# Side-chain changes in a minibinder against a bacterial HTH arsR-type domain-containing protein

The target is a bacterial HTH arsR-type domain-containing protein.

Target sequence: MTRSLQIKAMASEVRLSILRYLAQAKQHFGHQWSADPETFGVCMTLIAEMLEVSQPTASRHLDILRQAGFITVRRHQKWSYCQRNEAGIQDYLAWLQQQLALPGAAAAANAASGRSPGQTAFRA

Starting binder sequence: MPGVSPRFREMFRLKSRHFLLMVREIRRDSPPEEQPEEIAETYAMFMAGVARNLAEDRRAQAAAQ

Predicted complex (target, then binder):
């Protein structure tokens, strides 16, 4: 896993929107009948519809997020379902905080040290 | 079915749209000889989802009485 891929993946308003929608999958995709949108994942078809982009465009964005480790993709029959990878996102955020958050310059970003060890660094 | 809620009707419309989008993708992307089986499988999943939604609606109405 390269940090360059992660930085590239986060450098897109569309991909940040995808991550936000997937954080609230039940609210945004509660009409999905083919699998539980929260516990199994959200169908790529519905993500493309929500973003109002073509399916190839949505697939390209989702592949970038998958390669960065920020989502996982499951296949069921011929359909692909996407779910946030919270561990991957938290690992990246912790790394970024370390790169940017010097004690004198970014002490607020180190709210991470106020979190329990072994838990996600990001609490909301 | 007797007395479905407005919320059930809206969810049914949204689920039906999802089903139709999936059928359109099958017709566009799958070999013609595979399409009948794929559409039948997709329809079965859709109907199972509708059945769960209906059961949930009936329970919600009973709890409100």
């Amino acid at each position: 896993m390269t940090r360059s891929l992660q930085i590239k993946a986060m450098a897109s308003e569309v991909r940040l929107s995808i991550l936000r929608y997937l954080a609230q999958a039940k609210q945004h995709f509660g009409h999905q009948w083919s699998a539980d949108p929260e516990t199994f994942g959200v169908c790529m078809t519905l993500i493309a519809e929500m973003l109002e982009v073509s399916q190839p465009t949505a697939s390209r964005h989702l592949d970038i997020l998958r390669q960065a480790g920020f989502i996982t993709v499951r296949r069921h029959q011929k359909w692909s379902y996407c779910q946030r990878n919270e561990a991957g996102i938290q690992d990246y955020l912790a790394w970024l905080q370390q790169q940017l958050a010097l004690p004198g310059a970014a002490a607020a970003a180190n709210a991470a040290s106020g979190r329990s060890p072994g838990q996600t660094a990001f609490r909301a | 079915m007797p007395g479905v809620s407005p919320r059930f009707r809206e969810m049914f419309r949204l689920k039906s749209r999802h089903f139709l989008l999936m059928v359109r993708e099958i017709r566009r992307d799958s070999p013609p000889e595979e399409q009948p089986e794929e559409i039948a499988e997709t329809y079965a999943m859709f109907m199972a989802g509708v059945a769960r939604n209906l059961a949930e609606d009936r329970r919600a109405q009973a709890a409100a009485q």

All structures and binding outcomes described here are computed, not measured.

## 1. p.Glu25Gln + p.Met45Val

The binder changes p.Glu25Gln + p.Met45Val are predicted to impair binding. In helix 1, Glu25 hydrogen-bonds to target Thr45, whereas Gln25 bonds to target Gln55 and leaves Thr45. In helix 2, the shorter Val45 keeps target Trp33 but no longer reaches Ser34. Loosening around Thr45 may contribute, although the two effects cannot be separated. The starting sequence remains the working design.

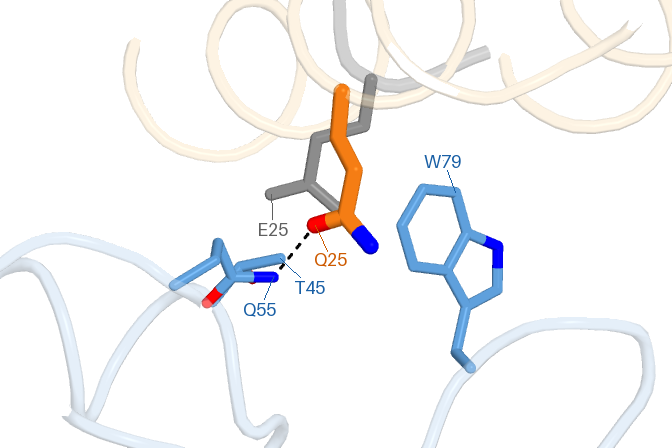
The p.Glu25Gln change, with the old side chain in gray, the new one in orange and target Thr45, Gln55 and Trp79 in blue. Only one of the repeated predictions is pictured each time, with dashes for its possible hydrogen bonds; the text follows the consensus of the predictions, so the two can differ.

## 2. p.Met11Asn + p.Lys15Leu

With p.Met11Asn + p.Lys15Leu, predicted affinity falls sharply, and neither change is kept. Both original side chains lie against target His31, and Lys15 also meets target Trp33 through packing and a backbone hydrogen bond. Shorter, branched replacements may cover this loop poorly, but the modelled complex is too uncertain to assign new contacts.

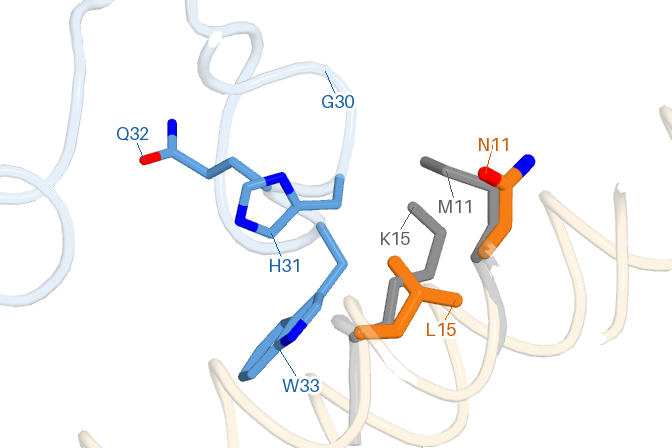
Changes p.Met11Asn + p.Lys15Leu beside target Gly30, His31, Gln32 and Trp33.

## 3. p.Arg17Gln + p.Ile26Tyr

The pair p.Arg17Gln + p.Ile26Tyr makes predicted binding much weaker and is discarded. In the working design, Arg17 forms a salt bridge with target Glu49, and Ile26 rests on target Trp79. Glutamine lacks the charge for that bridge, and tyrosine might crowd the tryptophan. No reliable binding arrangement emerges to distinguish these possibilities.

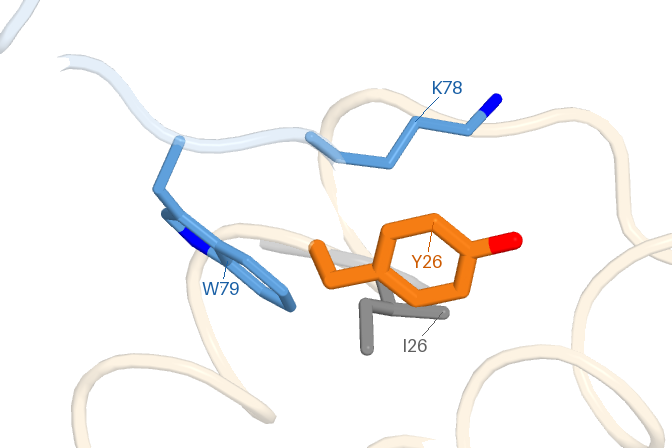
The p.Ile26Tyr change with target Lys78 and Trp79.

## 4. p.Met45Val + p.Gly49Ser

Introducing p.Met45Val + p.Gly49Ser is predicted to improve binding, and both changes enter the working design. Binder Gly49 only grazes target Trp33, whereas Ser49 supplies a side chain that packs against it. Val45 retains Trp33 while giving up target Ser34. Elsewhere, binder His18 gains contact with target Cys43, and binder Arg52 loses its hydrogen bond to the Trp33 backbone. A closer fit of helix 2 around the tryptophan may outweigh the losses, but neither change is tested alone.

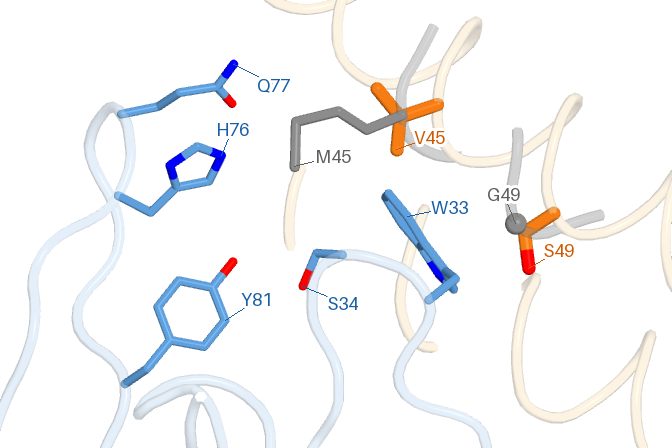
Changes p.Met45Val + p.Gly49Ser with target Trp33, Ser34, His76, Gln77 and Tyr81.

## 5. p.Lys15Asn + p.Arg17Glu

After p.Lys15Asn + p.Arg17Glu, predicted affinity falls, so the working design stands. Asn15 still touches target Trp33 but replaces lysine's other contacts with a hydrogen bond to the target His31 backbone. Glu17 loses the salt bridge to target Glu49, as expected for like charges. The binder shifts, bringing its Phe8, Met11 and Phe12 onto Trp33 while its His18 leaves target Gln32 and Trp33. The new packing apparently does not compensate.

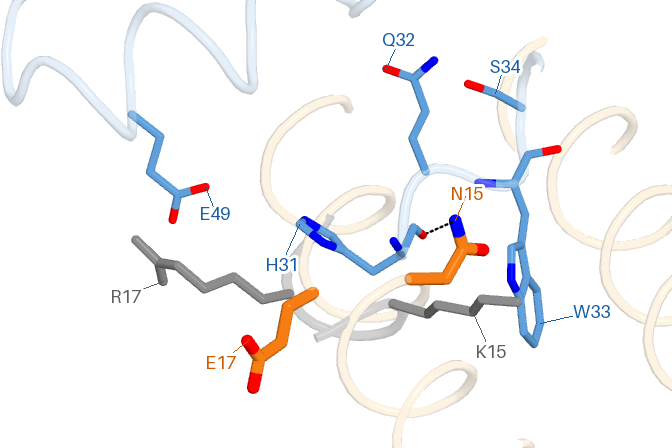
Changes p.Lys15Asn + p.Arg17Glu with target His31, Gln32, Trp33, Ser34 and Glu49.

## 6. p.Lys15Met

The single change p.Lys15Met leaves predicted binding essentially unchanged and is not adopted. Met15 reproduces lysine's packing on target His31 and Trp33 and the backbone hydrogen bond, while binder Met11 additionally reaches target Gly30. This suggests that a long, unbranched side chain matters more here than a positive charge.

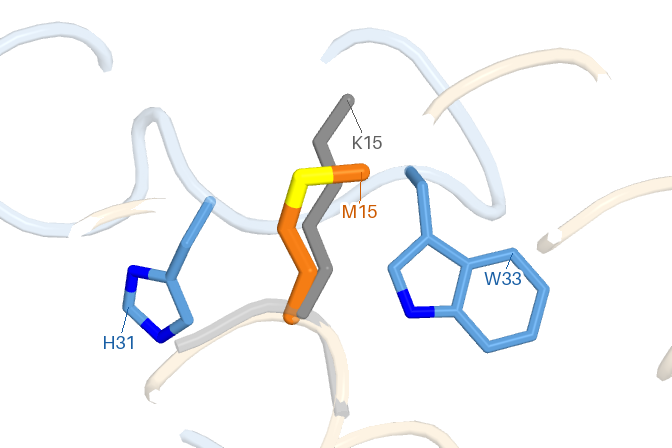
The p.Lys15Met change beside target His31 and Trp33.

## 7. p.Arg17His + p.Arg28Asn

For p.Arg17His + p.Arg28Asn, predicted binding is weaker, and both arginines stay. His17 touches and hydrogen-bonds to target Glu49 but forms no salt bridge. Asn28 loses arginine's marginal contact with target Gln55, and binder His18 separates from target Cys43. Histidine is shorter than arginine and mostly neutral, so the missing charge pair is a plausible, though unisolated, cause.

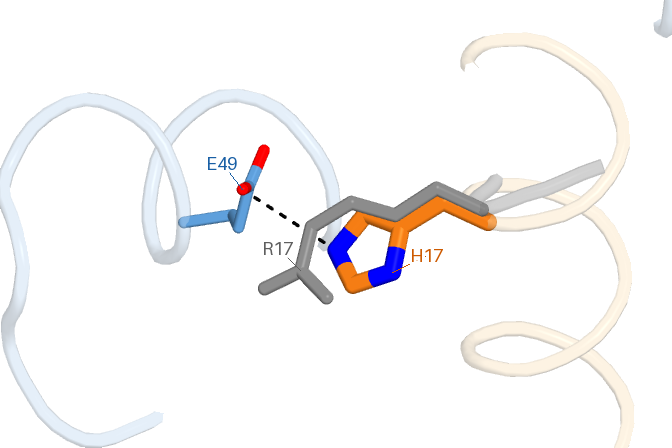
The p.Arg17His change with target Glu49.

## 8. p.His18Ile

On its own, p.His18Ile is predicted to impair binding severely and is rejected. Binder His18 sits among target Gln32, Trp33, Cys43 and Leu46 and hydrogen-bonds to Trp33. With isoleucine, the binder cannot be placed with confidence. The site probably favors a flat ring bearing a polar group, which a branched aliphatic side chain cannot provide.

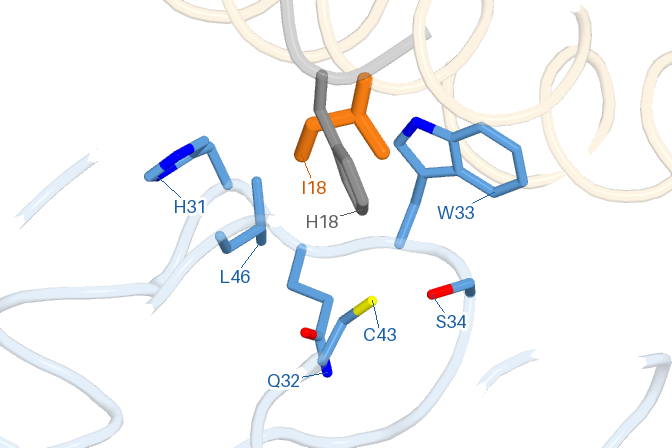
The p.His18Ile change among target His31, Gln32, Trp33, Ser34, Cys43 and Leu46.

## 9. p.Ile26Glu + p.Arg28Ile

With p.Ile26Glu + p.Arg28Ile, predicted affinity falls steeply, and the pair is dropped. Glu26 keeps isoleucine's contact with target Trp79 and adds Lys78, without forming a salt bridge. Ile28 loses the glancing contact with target Gln55. Nearby, binder Glu25 loses both its hydrogen bond and its packing with target Thr45. That disruption, or the cost of placing a carboxylate against an aromatic surface, may underlie the result.

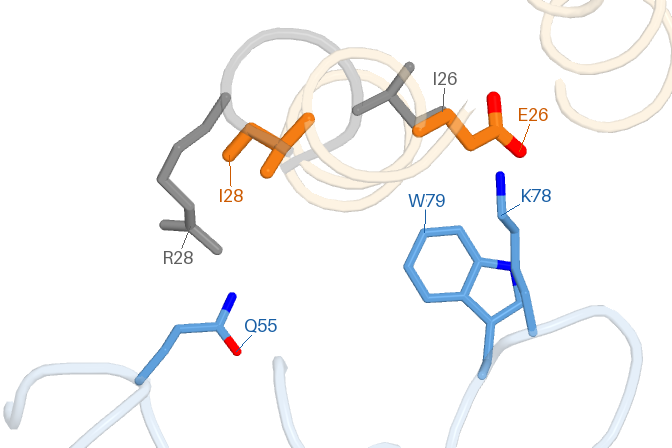
Changes p.Ile26Glu + p.Arg28Ile near target Gln55, Lys78 and Trp79.

## 10. p.Phe19Tyr

Following p.Phe19Tyr, predicted affinity holds roughly steady, and the working design retains Phe19. Either ring lies against target Trp33. The added hydroxyl finds no hydrogen-bond partner on the target, suggesting that the shared aromatic surface does the work.

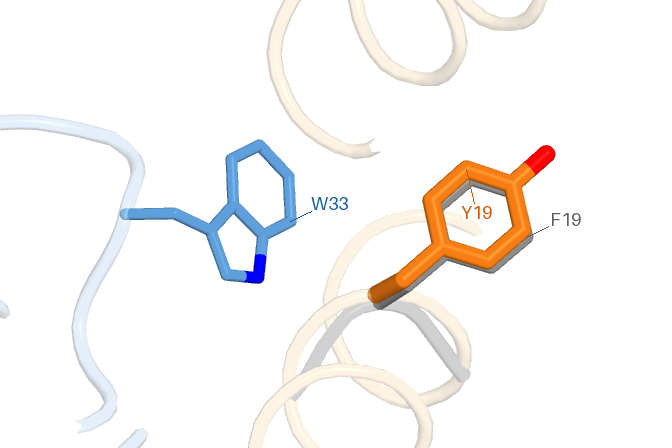
The p.Phe19Tyr change beside target Trp33.

## 11. p.Lys15Ala + p.Ala44Gly

The combination p.Lys15Ala + p.Ala44Gly gives far weaker predicted binding and is set aside. Ala15 still touches target Trp33 but loses target His31 and the backbone hydrogen bond. Binder His18 also disengages from target Gln32 and Trp33, and new contacts, including a hydrogen bond from binder Glu41 to target Gln77, do not make up the difference. Binder position 44 has no stable target contact before or after, although glycine could destabilize helix 2.

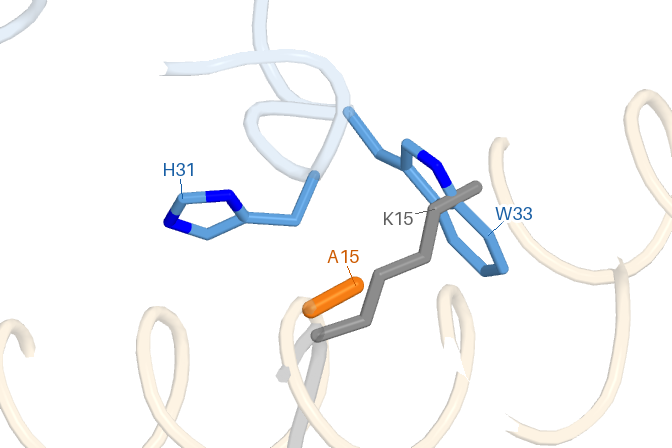
The p.Lys15Ala change with target His31 and Trp33.

## 12. p.Val45Pro

The change p.Val45Pro has little effect on predicted binding and is not carried forward. Proline packs against target Trp33 as valine does, so a compact nonpolar side chain appears sufficient. Binder His18 loses target Cys43 without evident cost. Proline usually strains a helix, but no such penalty is apparent in this outcome.

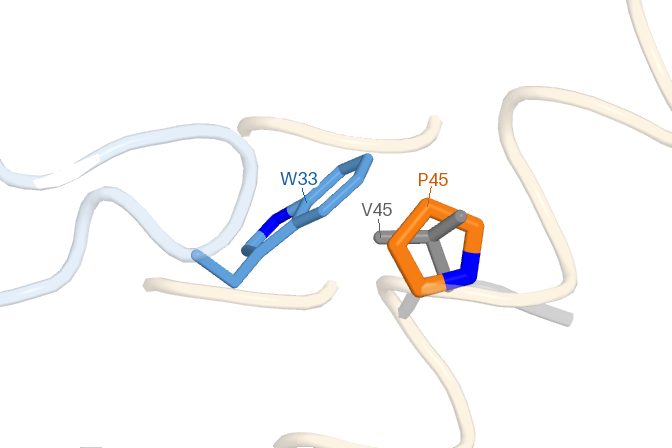
The p.Val45Pro change next to target Trp33.

## 13. p.Leu14Met + p.Glu25Ala

Together, p.Leu14Met + p.Glu25Ala are predicted to impair binding, and neither is retained. Met14 preserves leucine's contact with target His31. In the working design, Glu25 hydrogen-bonds to target Thr45, Gln55 and Trp79, whereas Ala25 merely rests on Trp79. Binder Leu21 also leaves Thr45. Loss of the polar network is the likelier cause, despite a new hydrogen bond from binder Arg28 to Gln55.

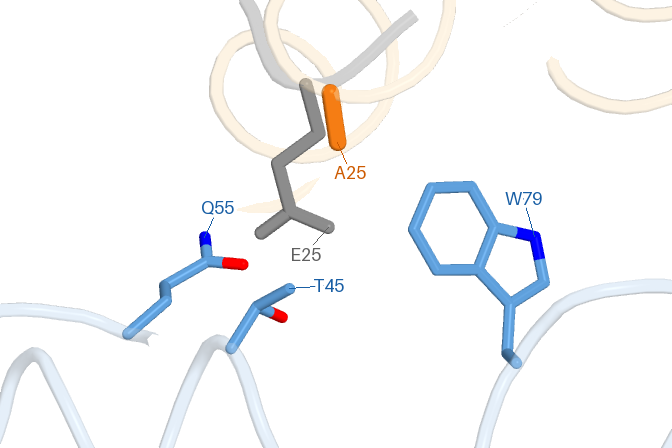
The p.Glu25Ala change with target Thr45, Gln55 and Trp79.

## 14. p.Lys15Gly + p.Arg28Tyr

With p.Lys15Gly + p.Arg28Tyr, predicted binding is much weaker, leaving the working design as it is. Gly15 only brushes target His31 and loses Trp33, while Tyr28 finds no lasting partner in place of target Gln55. As in designs 5 and 11, binder Phe12 moves onto Trp33 and binder His18 leaves target Gln32 and Trp33. This recurrence suggests that a long side chain at position 15 keeps helix 1 aligned with the target loop, although each of these designs carries a second change.

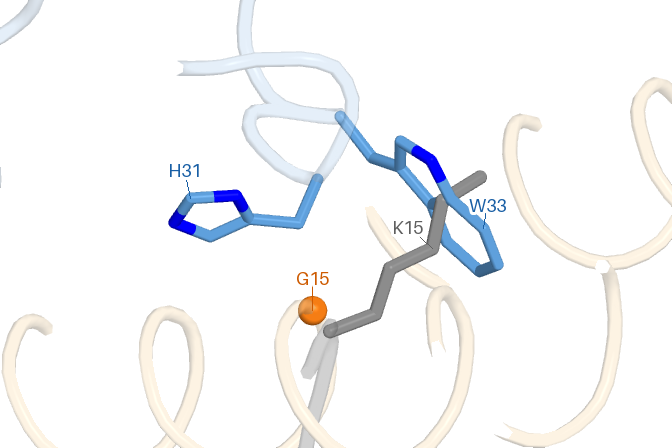
The p.Lys15Gly change near target His31 and Trp33.

## 15. p.His18Tyr

After p.His18Tyr, predicted affinity rises, and Tyr18 joins the working design. Like histidine, tyrosine packs against target Gln32, Trp33 and Leu46. It trades contact with target Cys43 for Ser34, and its hydrogen bond moves from Trp33 to Ser34. Taken with the isoleucine result, this points to a preference for a polar aromatic residue, with the larger ring perhaps fitting the loop more fully.

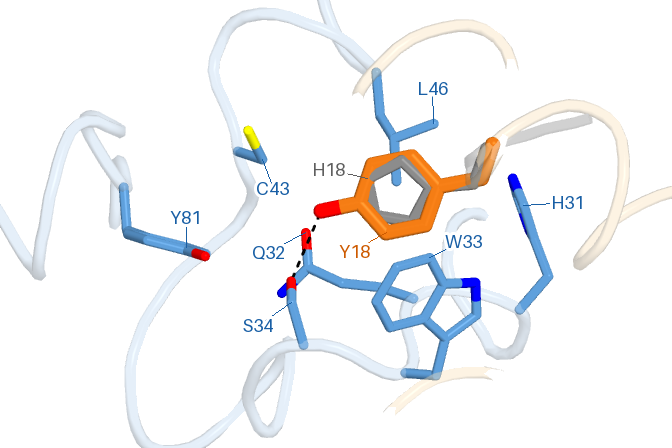
The p.His18Tyr change among target His31, Gln32, Trp33, Ser34, Cys43, Leu46 and Tyr81.

## 16. p.Arg7Glu + p.Thr42Ile

For p.Arg7Glu + p.Thr42Ile, predicted binding is stronger, and both changes are kept. Binder Thr42 contacts only target Trp33, whereas the larger, nonpolar Ile42 spans Trp33 and Trp79. Neither residue at binder position 7 makes a persistent target contact. Added hydrophobic packing is the more direct explanation, but a longer-range effect of the charge reversal cannot be excluded.

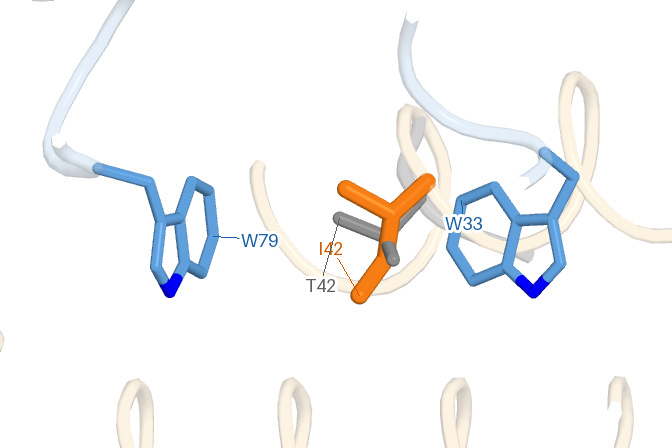
The p.Thr42Ile change with target Trp33 and Trp79.

## The resulting binder and the target's preferences

Design 16 is the best overall, carrying p.Arg7Glu + p.His18Tyr + p.Thr42Ile + p.Met45Val + p.Gly49Ser. Its predicted binding is far stronger than that of the starting sequence, and its interface is modelled with confidence.

Final binder sequence: MPGVSPEFREMFRLKSRYFLLMVREIRRDSPPEEQPEEIAEIYAVFMASVARNLAEDRRAQAAAQ

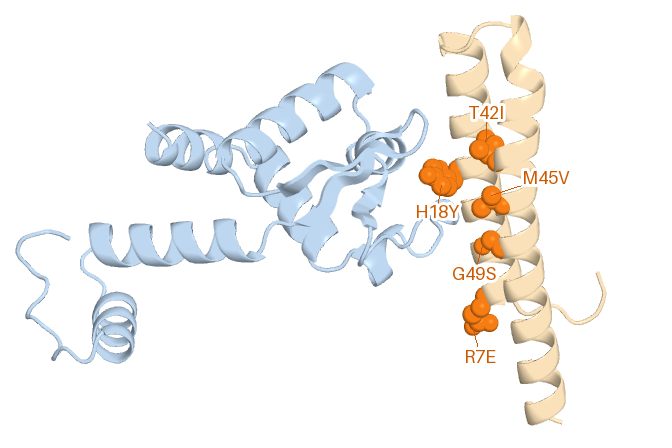
The whole final complex, with the target in pale blue, the binder in pale orange and side chains that differ from the start as orange spheres.

The predictions favor a binder that surrounds target Trp33 from both helices and extends its nonpolar surface to target Trp79. On helix 1, this means a hydrogen-bonding aromatic residue at position 18, preferably tyrosine, with phenylalanine or tyrosine at 19 and hydrophobic residues such as Met22 and Ile26. On helix 2, the favored set is Ile42, a compact residue at 45 and Ser49, alongside the unvaried Phe46, although these gains all come from paired changes.

Around this core, the predictions favor a long, unbranched lysine or methionine at binder position 15, covering target His31 together with binder Met11 and Leu14. They also favor binder Arg17 opposite target Glu49, and binder Glu25 hydrogen-bonded to target Thr45, Gln55 and Trp79.

The clearest feature to avoid is isoleucine at binder position 18. Paired changes also argue against short or branched side chains at 15, loss of the positive charge at 17, removal of the carboxylate at 25, and glutamate or tyrosine at 26.